The starting design is a 122-residue nanobody modelled against ThiS, a protein from Porphyromonas. All the structures and binding effects that follow come from computation; none was measured.

Target sequence: MQVTINNQPITCLEGMGLAALLEAERIQVERTAIAVNGEVVPRASWPDFRLSEGDEILIIQATYGG

Starting nanobody: QVQLQESGGGSVQAGGSLKLSCAASGRTSSILVMGWFRQAPGQDREFVATILRSGSAFYADSVKGRFTISRDNAKNTGYLQMNSLKPEDTAVYYCAAILRDSSGLVFKFDYWGQGTQVTVSS

Co-folded model of the target and the binder:
Amino acid sequence: MQVTINNQPITCLEGMGLAALLEAERIQVERTAIAVNGEVVPRASWPDFRLSEGDEILIIQATYGG
Amino acid sequence: QVQLQESGGGSVQAGGSLKLSCAASGRTSSILVMGWFRQAPGQDREFVATILRSGSAFYADSVKGRFTISRDNAKNTGYLQMNSLKPEDTAVYYCAAILRDSSGLVFKFDYWGQGTQVTVSS
């Protein structure tokens, strides 16, 4: 299936989880926030969040002491 | 290019409220994300809140339940409503933006205002 990360098309396994995709793409997600289809996905939900065909993923670096 | 100008800062007593505004000009239709950061004397700049064009928002834990970020896409203006203010909220508050044409797999805030001072006295 295909999704987008920050407007870039990414091919991934059907039903792939958000956390698994981030690992596969080697994206550094420390100090980031993520939205899918315009809605923020809380970090606690990332391990269980499943992606669908055509999902639009936005990854934003948020700079804070964490 | 985009220019950001904060306003609405000032001094209040603890428990008080302030509303900050961030007026954007320039290529404002390209603004994807607006955010607020703050910096207290002797500390690093700290994330406060961010809001997407959809209105979906994310907050630092230290301000959840007290601060509300919003934006008016037609006026190209972002807002930060700050309630139940504490002395530790004292800082210079900065508006920031991410444009739609940002690149990379992690977008960064590349556009910043000059800051507005918020002082909360006990």
């Amino acid at each position: 299936m295909q999704v987008t990360i920050n407007n870039q098309p990414i091919t991934c396994l059907e039903g792939m989880g958000l956390a698994a995709l981030l690992e596969a793409e080697r994206i550094q997600v420390e100090r980031t926030a993520i939205a899918v289809n315009g809605e923020v996905v809380p970090r606690a939900s990332w391990p269980d969040f499943r992606l669908s065909e055509g999902d639009e993923i936005l990854i934003i670096q948020a700079t804070y002491g964490g | 290019q985009v220019q950001l100008q904060e306003s609405g800062g000032g001094s209040v007593q603890a428990g008080g409220s302030l509303k900050l505004s961030c007026a954007a000009s320039g290529r404002t239709s390209s603004i994807l994300v607006m955010g607020w950061f703050r910096q207290a004397p002797g500390q690093d700049r700290e994330f406060v809140a961010t809001i997407l064009r959809s209105g979906s928002a994310f907050y630092a834990d230290s301000v959840k339940g007290r601060f509300t970020i919003s934006r008016d896409n037609a006026k190209n203006t972002g807002y930060l409503q700050m309630n139940s203010l504490k002395p530790e909220d004292t800082a210079v508050y900065y508006c920031a933006a991410i444009l739609r044409d940002s690149s990379g797999l992690v977008f960064k805030f590349d556009y910043w205002g000059q800051g507005t001072q918020v002082t909360v006295s006990s």

Residues are numbered sequentially along each chain, not by an antibody scheme. The binder's CDR3 lies along a target strand, with Phe107 making backbone hydrogen bonds to the target's Ile59 and Gln61. Binder residues Val33, Ile98 and Phe109 gather around target Ile60, while Leu32 and Leu52 touch target Leu58. CDR2 also meets the target's Gly38–Val40 loop, and framework residues Phe47 and Phe37 reach target Ala62 and Thr63, respectively. Each round alters the best design so far, called the parent.

Does the F107W variant hold on to the target more tightly? Seemingly not; its predicted grip loosens. Trp107 keeps the backbone bonds and phenylalanine's contacts with target Asn6 and Leu58, and adds target Asn7. Nearby, binder Val106 trades target Gln61 for Thr32, and binder Phe109 gains a backbone bond to Gln61. The larger ring may disturb the fit, but the contacts give no clear cause.

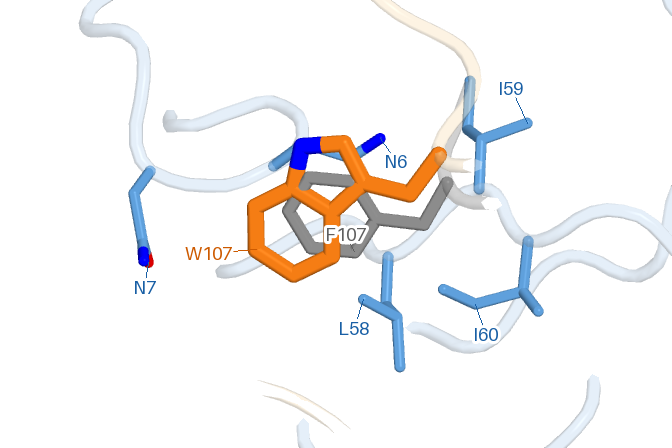
F107W near target Asn6, Asn7 and Leu58, with the old side chain gray, the new one orange and target residues blue. Throughout, dashed lines are the polar contacts of just the one model drawn; the text follows the consensus of the predictions, so the two can differ.

Is the predicted binding of A57W+F58I+V106N stronger or weaker? Much weaker, and the variant has no reliable placement. In the parent, Ala57 only grazes target Val40, Phe58 rests against target Ala33 and Val40, and Val106 meets target Ile59 and Gln61. Added bulk, a lost ring or new polarity could each be responsible.

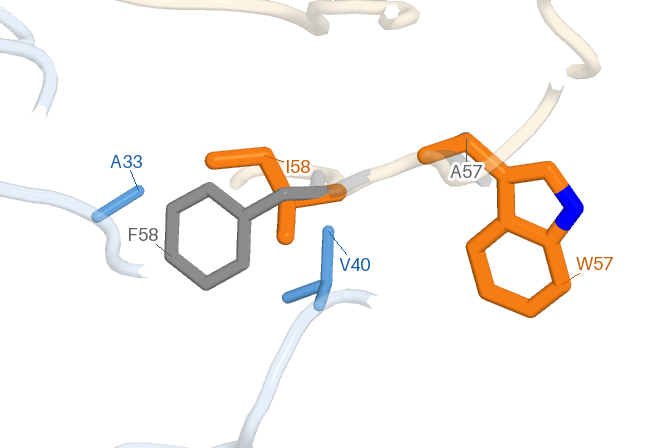
F58I and A57W near target Ala33 and Val40, with the variant laid onto the parent's pose.

Is L52Y+V106T+F107Y predicted to be the better binder? No, it is predicted far worse, with its position on the target uncertain. The parent's Leu52 touches target Gly38 and Leu58, while Val106 and Phe107 lie along the target strand. Each substitution brings a hydroxyl into a largely nonpolar setting, which may be costly.

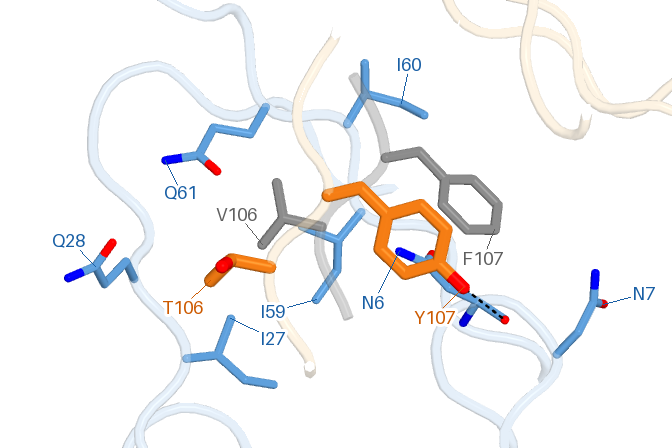
F107Y and V106T near target Asn6, Ile59, Ile60 and Gln61.

Would you expect L52F+V106T+F109Y to help this binder engage the target? No, it should hinder engagement, and no dependable pose emerges. A rigid ring replaces the leucine beside target Leu58, and hydroxyls appear at binder positions that touch target Ile59 and Ile60. Their effects cannot be separated here.

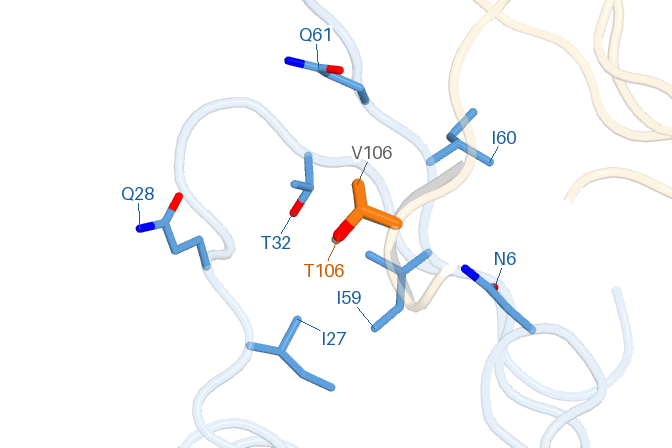
V106T near target Ile27, Thr32, Ile59 and Gln61.

If the binder carried F58M, would its predicted binding get stronger? No, it would stay about the same, so the parent is kept. Met58 covers target Ala33 and Val40 just as Phe58 does. This small hydrophobic patch apparently accepts a flexible nonpolar chain in place of a ring.

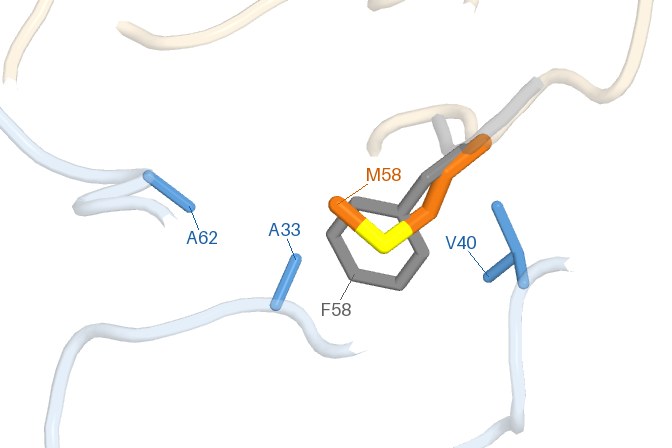
F58M near target Ala33, Val40 and Ala62.

Does S54D+A57S+G104R grip the target more tightly? Seemingly not; the predicted hold is far looser and the pose unresolved. In the parent, Ser54 hydrogen-bonds to the backbone of target Gly38, Ala57 skims target Val40, and Gly104 bonds through its backbone to target Asn6. Aspartate could be unwelcome near target Glu39, or arginine could crowd the CDR3 loop.

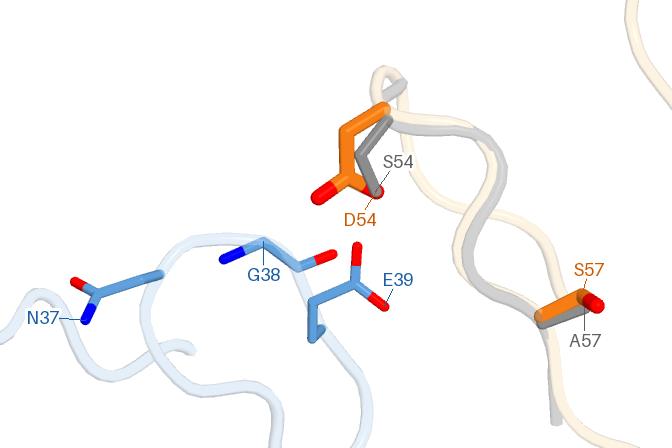
S54D and A57S near target Asn37, Gly38 and Glu39, with the variant laid onto the parent's pose.

Stronger or weaker: which describes the modelled binding of S56W+I98K+F107V? Weaker by a wide margin, with no trustworthy pose. Tryptophan removes the Ser56 hydroxyl that bonds to the backbone of target Val40. Lysine puts a charge where Ile98 meets target Ile60, and valine shortens the side chain that reaches target Asn6 and Leu58. Any of these might contribute.

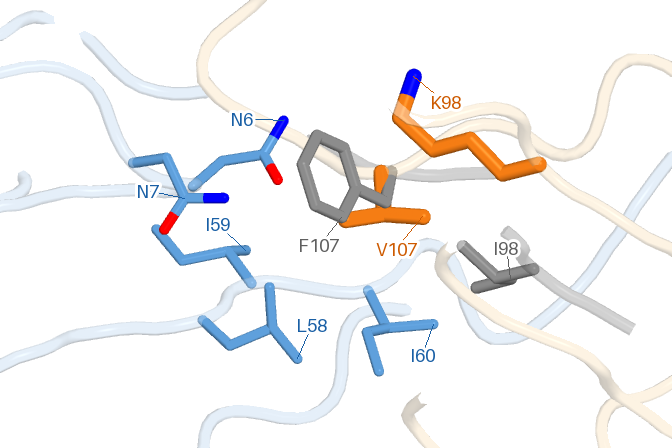
F107V and I98K near target Asn6, Leu58, Ile59 and Ile60.

Is V106T alone predicted to make a better binder? No, a far worse one, which cannot be placed with confidence. Threonine is nearly valine's shape but swaps a methyl for a hydroxyl, suggesting that the spot against target Ile59 and Gln61 needs a nonpolar group. This substitution could account for both earlier losses that included it, although the milder loss with L52F+F109Y shows that its cost depends on context.

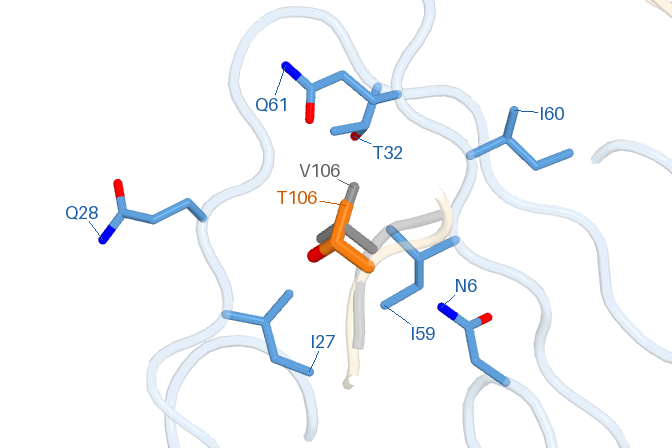
V106T near target Ile27, Ile59, Ile60 and Gln61.

Should S54N+S56R+K108Q help the binder engage the target? No, it is expected to hinder engagement severely, and the binding mode becomes unclear. The parent's two serines bond to the backbone of target Gly38 and Val40, and its Lys108 lies against target Gln61. Longer side chains may be unable to make those short-range bonds, though the lysine substitution could also matter.

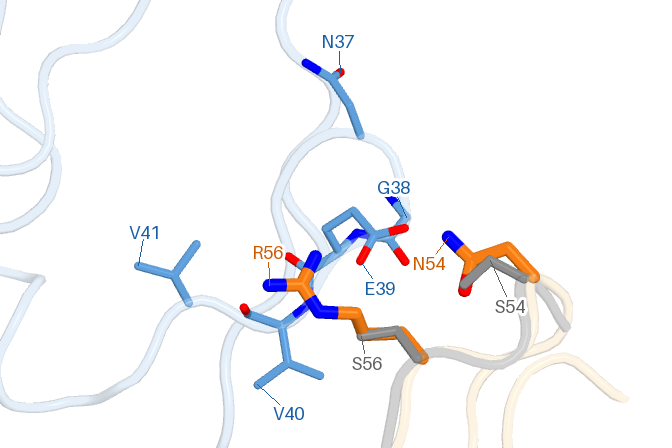
S56R and S54N near target Gly38, Glu39 and Val40, with the variant laid onto the parent's pose.

With V33Y+F58Y+K108E, would predicted binding get stronger? No, it would weaken sharply, leaving no convincing pose. A large ring replaces the compact Val33 against target Ile60, a hydroxyl joins the ring over target Ala33 and Val40, and the charge beside target Gln61 reverses. Crowding at Ile60 is one possible cause among several.

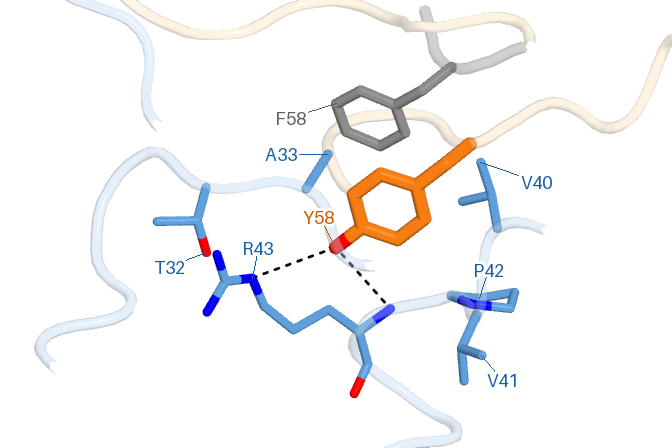
F58Y near target Thr32, Ala33, Val40 and Pro42.

Does the L105R variant hold on more tightly? Seemingly yes; its predicted grip improves, and it becomes the parent. Leu105 touches target Ile5 and Ile27 and bonds through its backbone to target Asn6. Arg105 gives up Ile5, keeps the rest, and reaches Glu25 in a target helix, forming a salt bridge and a hydrogen bond to its backbone. Arginine probably suits this spot because its stem covers nonpolar surface while its tip finds an opposite charge. Binder Val106 also picks up target Thr32.

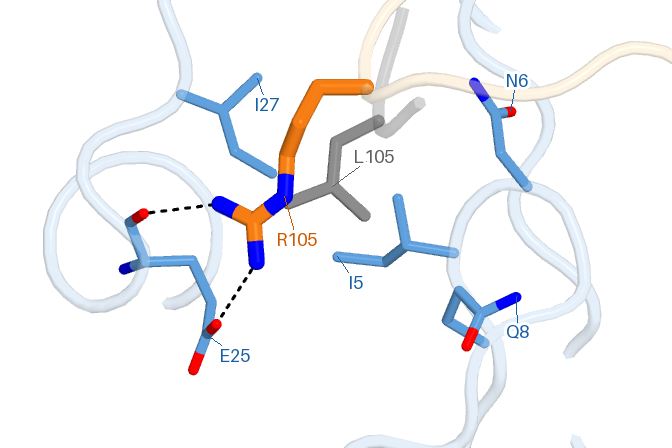
L105R near target Ile5, Asn6, Glu25 and Ile27.

Is predicted binding stronger or weaker when F107Q is added to this parent? Much weaker. Gln107 keeps the backbone bonds and the contact with target Asn6 but no longer reaches target Leu58. Binder Val106 loses target Thr32 and Ile60, while binder Phe109 gains Ile60. The backbone pairing appears insufficient by itself, and a polar amide may sit poorly beside this hydrophobic strand.

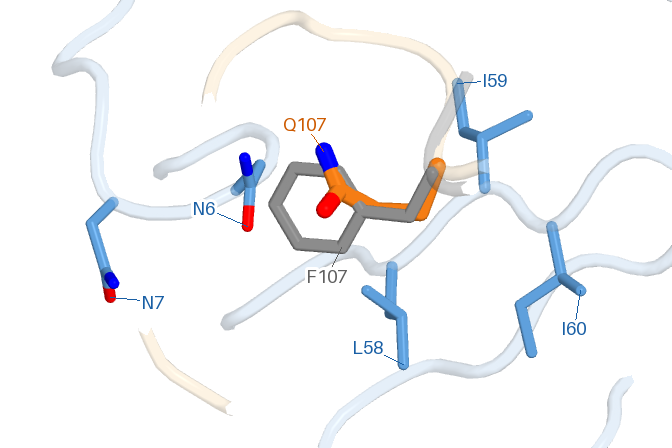
F107Q near target Asn6, Leu58, Ile59 and Ile60.

Is the L52H variant predicted to bind better? No, far worse, and its placement is uncertain. In the current parent, Leu52 rests against target Gly38. Tyrosine and phenylalanine at this position also came with uncertain poses, though among other substitutions, so a flat ring may fit badly here. Histidine's polarity could add to the cost.

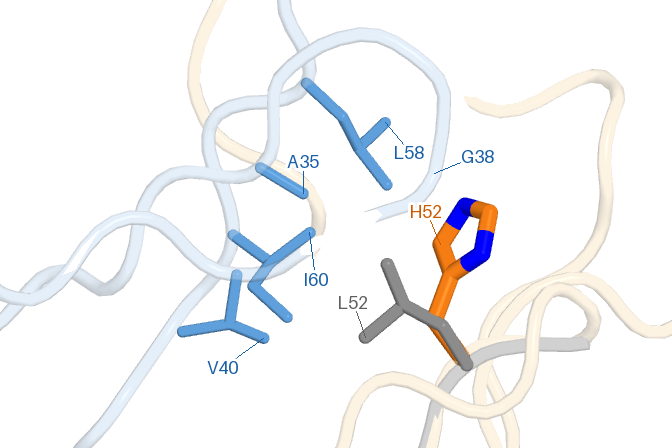
L52H near target Ala35, Gly38, Val40 and Ile60, with the variant laid onto the parent's pose.

Would you expect G104Y to aid engagement? No, it should hinder it greatly; the model settles on no reliable arrangement. Gly104 bonds to target Asn6 through its backbone, right beside binder Arg105. A bulky ring may crowd the target or restrict a loop shape that glycine adopts easily.

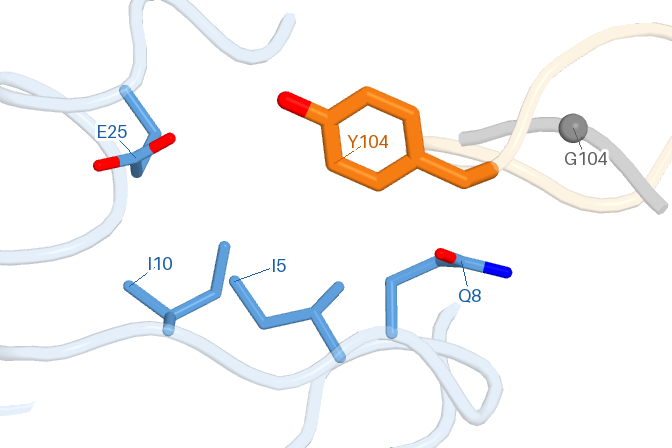
G104Y near target Ile5, Gln8, Ile10 and Glu25.

If the binder carried L32V+T50I+G104V, would its modelled binding strengthen? No, it would weaken. Val32 loses leucine's contact with target Leu58, while Ile50 settles against target Ile60, which threonine only brushes. Val104 keeps the backbone bond to target Asn6, so that bond does not require glycine. Other contacts shift, with binder Phe58 leaving target Ala33 and binder Leu52 gaining target Val40. No single substitution can be blamed.

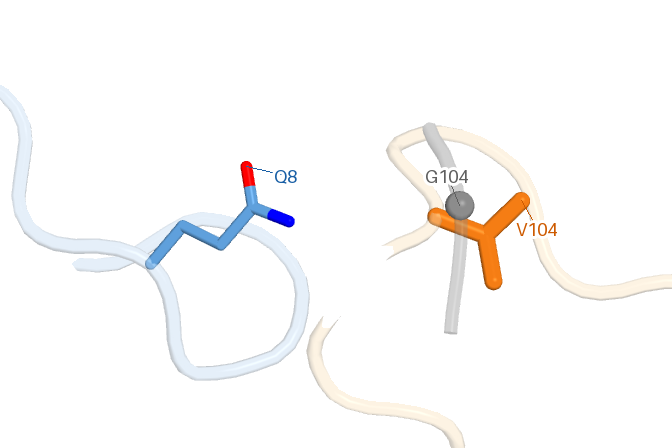
G104V near target Gln8.

Does L32F tighten the binder's hold? Seemingly not; the predicted grip slackens. Phe32 makes no consistent target contact, whereas leucine touches target Leu58. Binder Arg45 and Phe109 gain bonds to target Tyr64, but binder Val33 leaves target Ile60, Ser54 loses its bond to target Gly38, and Ser56 leaves target Glu39. Since both valine and phenylalanine miss Leu58, leucine's length and shape seem to matter.

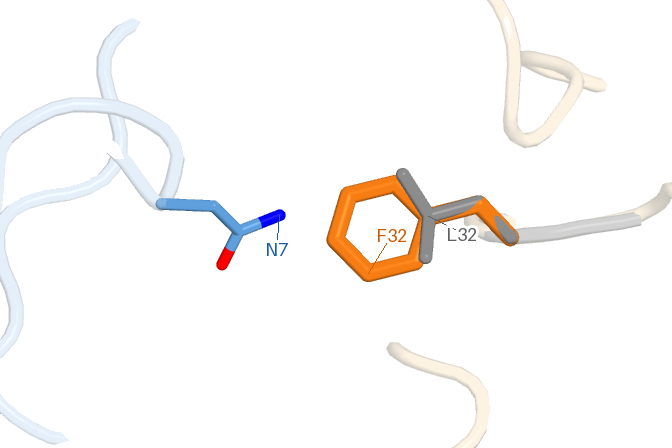
L32F near target Asn7, with the parent laid onto the variant's pose.

Is L32Y+F58T+F109L expected to bind more strongly or more weakly? Far more weakly, with no credible pose. Tyrosine again puts a ring where leucine meets target Leu58, and threonine offers less nonpolar cover for target Ala33 and Val40. Leucine replaces Phe109, which in this parent lies against target Gln61 and bonds to it through the backbone. The share of each is unknown.

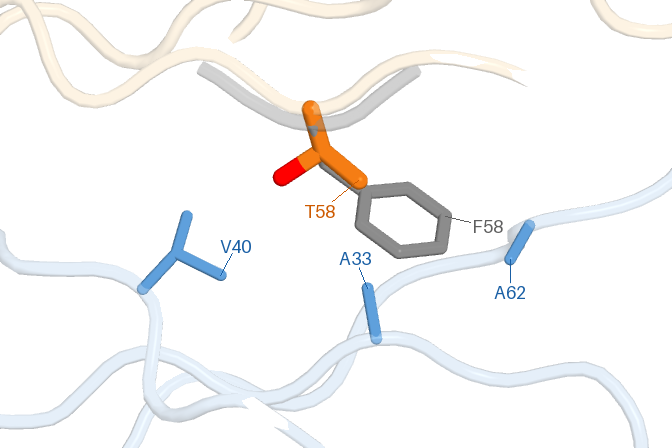
F58T near target Ala33, Val40 and Ala62, with the variant laid onto the parent's pose.

Is T50L+L52I+F107L predicted to be the better binder? Yes, predicted better, and all three substitutions are kept. Leu50 turns a glancing contact with target Ile60 into a steady one, and Ile52 shifts from target Gly38 to Ile60. Binder Phe109 joins them there as Ile98 withdraws. Leu107 keeps the strand bonds and target Asn6 but loses target Leu58, as glutamine did, so that contact appears dispensable. Binder Ser102 gains a backbone bond to target Asn6 while Arg105 loses its own. Better hydrophobic enclosure of Ile60 is a plausible explanation, but no substitution is tested alone.

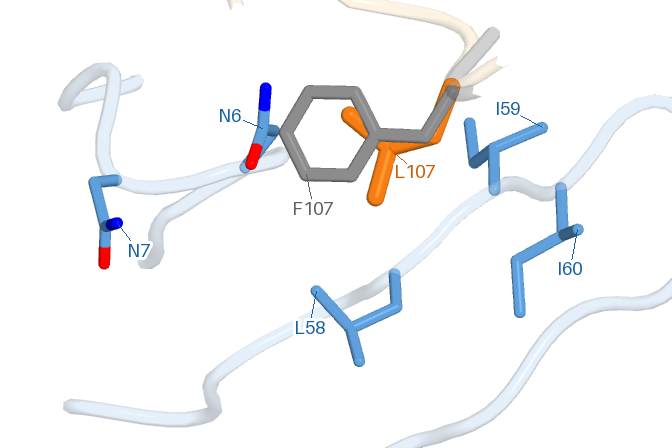
F107L near target Asn6, Leu58, Ile59 and Ile60.

The best design overall carries T50L+L52I+L105R+F107L. It is predicted to bind far better than the start, with moderate confidence in the modelled interface.

Final nanobody: QVQLQESGGGSVQAGGSLKLSCAASGRTSSILVMGWFRQAPGQDREFVALIIRSGSAFYADSVKGRFTISRDNAKNTGYLQMNSLKPEDTAVYYCAAILRDSSGRVLKFDYWGQGTQVTVSS

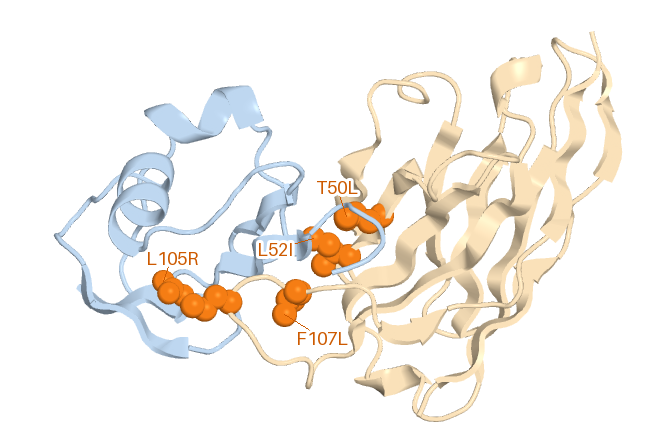
The final complex, with the target pale blue, the binder pale orange and side chains that differ from the start as orange spheres.

The predictions favor a binder that pairs its CDR3 backbone with target Ile59 and Gln61 and surrounds target Ile60 with nonpolar side chains, here Val33, Leu50, Ile52 and Phe109. Along that strand, they favor valine at binder position 106 and leucine or phenylalanine at 107. Arginine at 105, paired with target Glu25, is the one predicted gain isolated to a single substitution. Leucine at 32 suits target Leu58, and either phenylalanine or methionine at 58 covers target Ala33 and Val40. Serines at 54 and 56 supply bonds to the target loop's backbone, though they are only ever changed in combination.

The predictions disfavor polar replacements at binder positions 106 and 107, tryptophan at 107, rings at 32 and 52, and bulk in place of Gly104. They favor keeping the center of the interface snug and hydrophobic, and adding charge at its edge where the target offers a partner.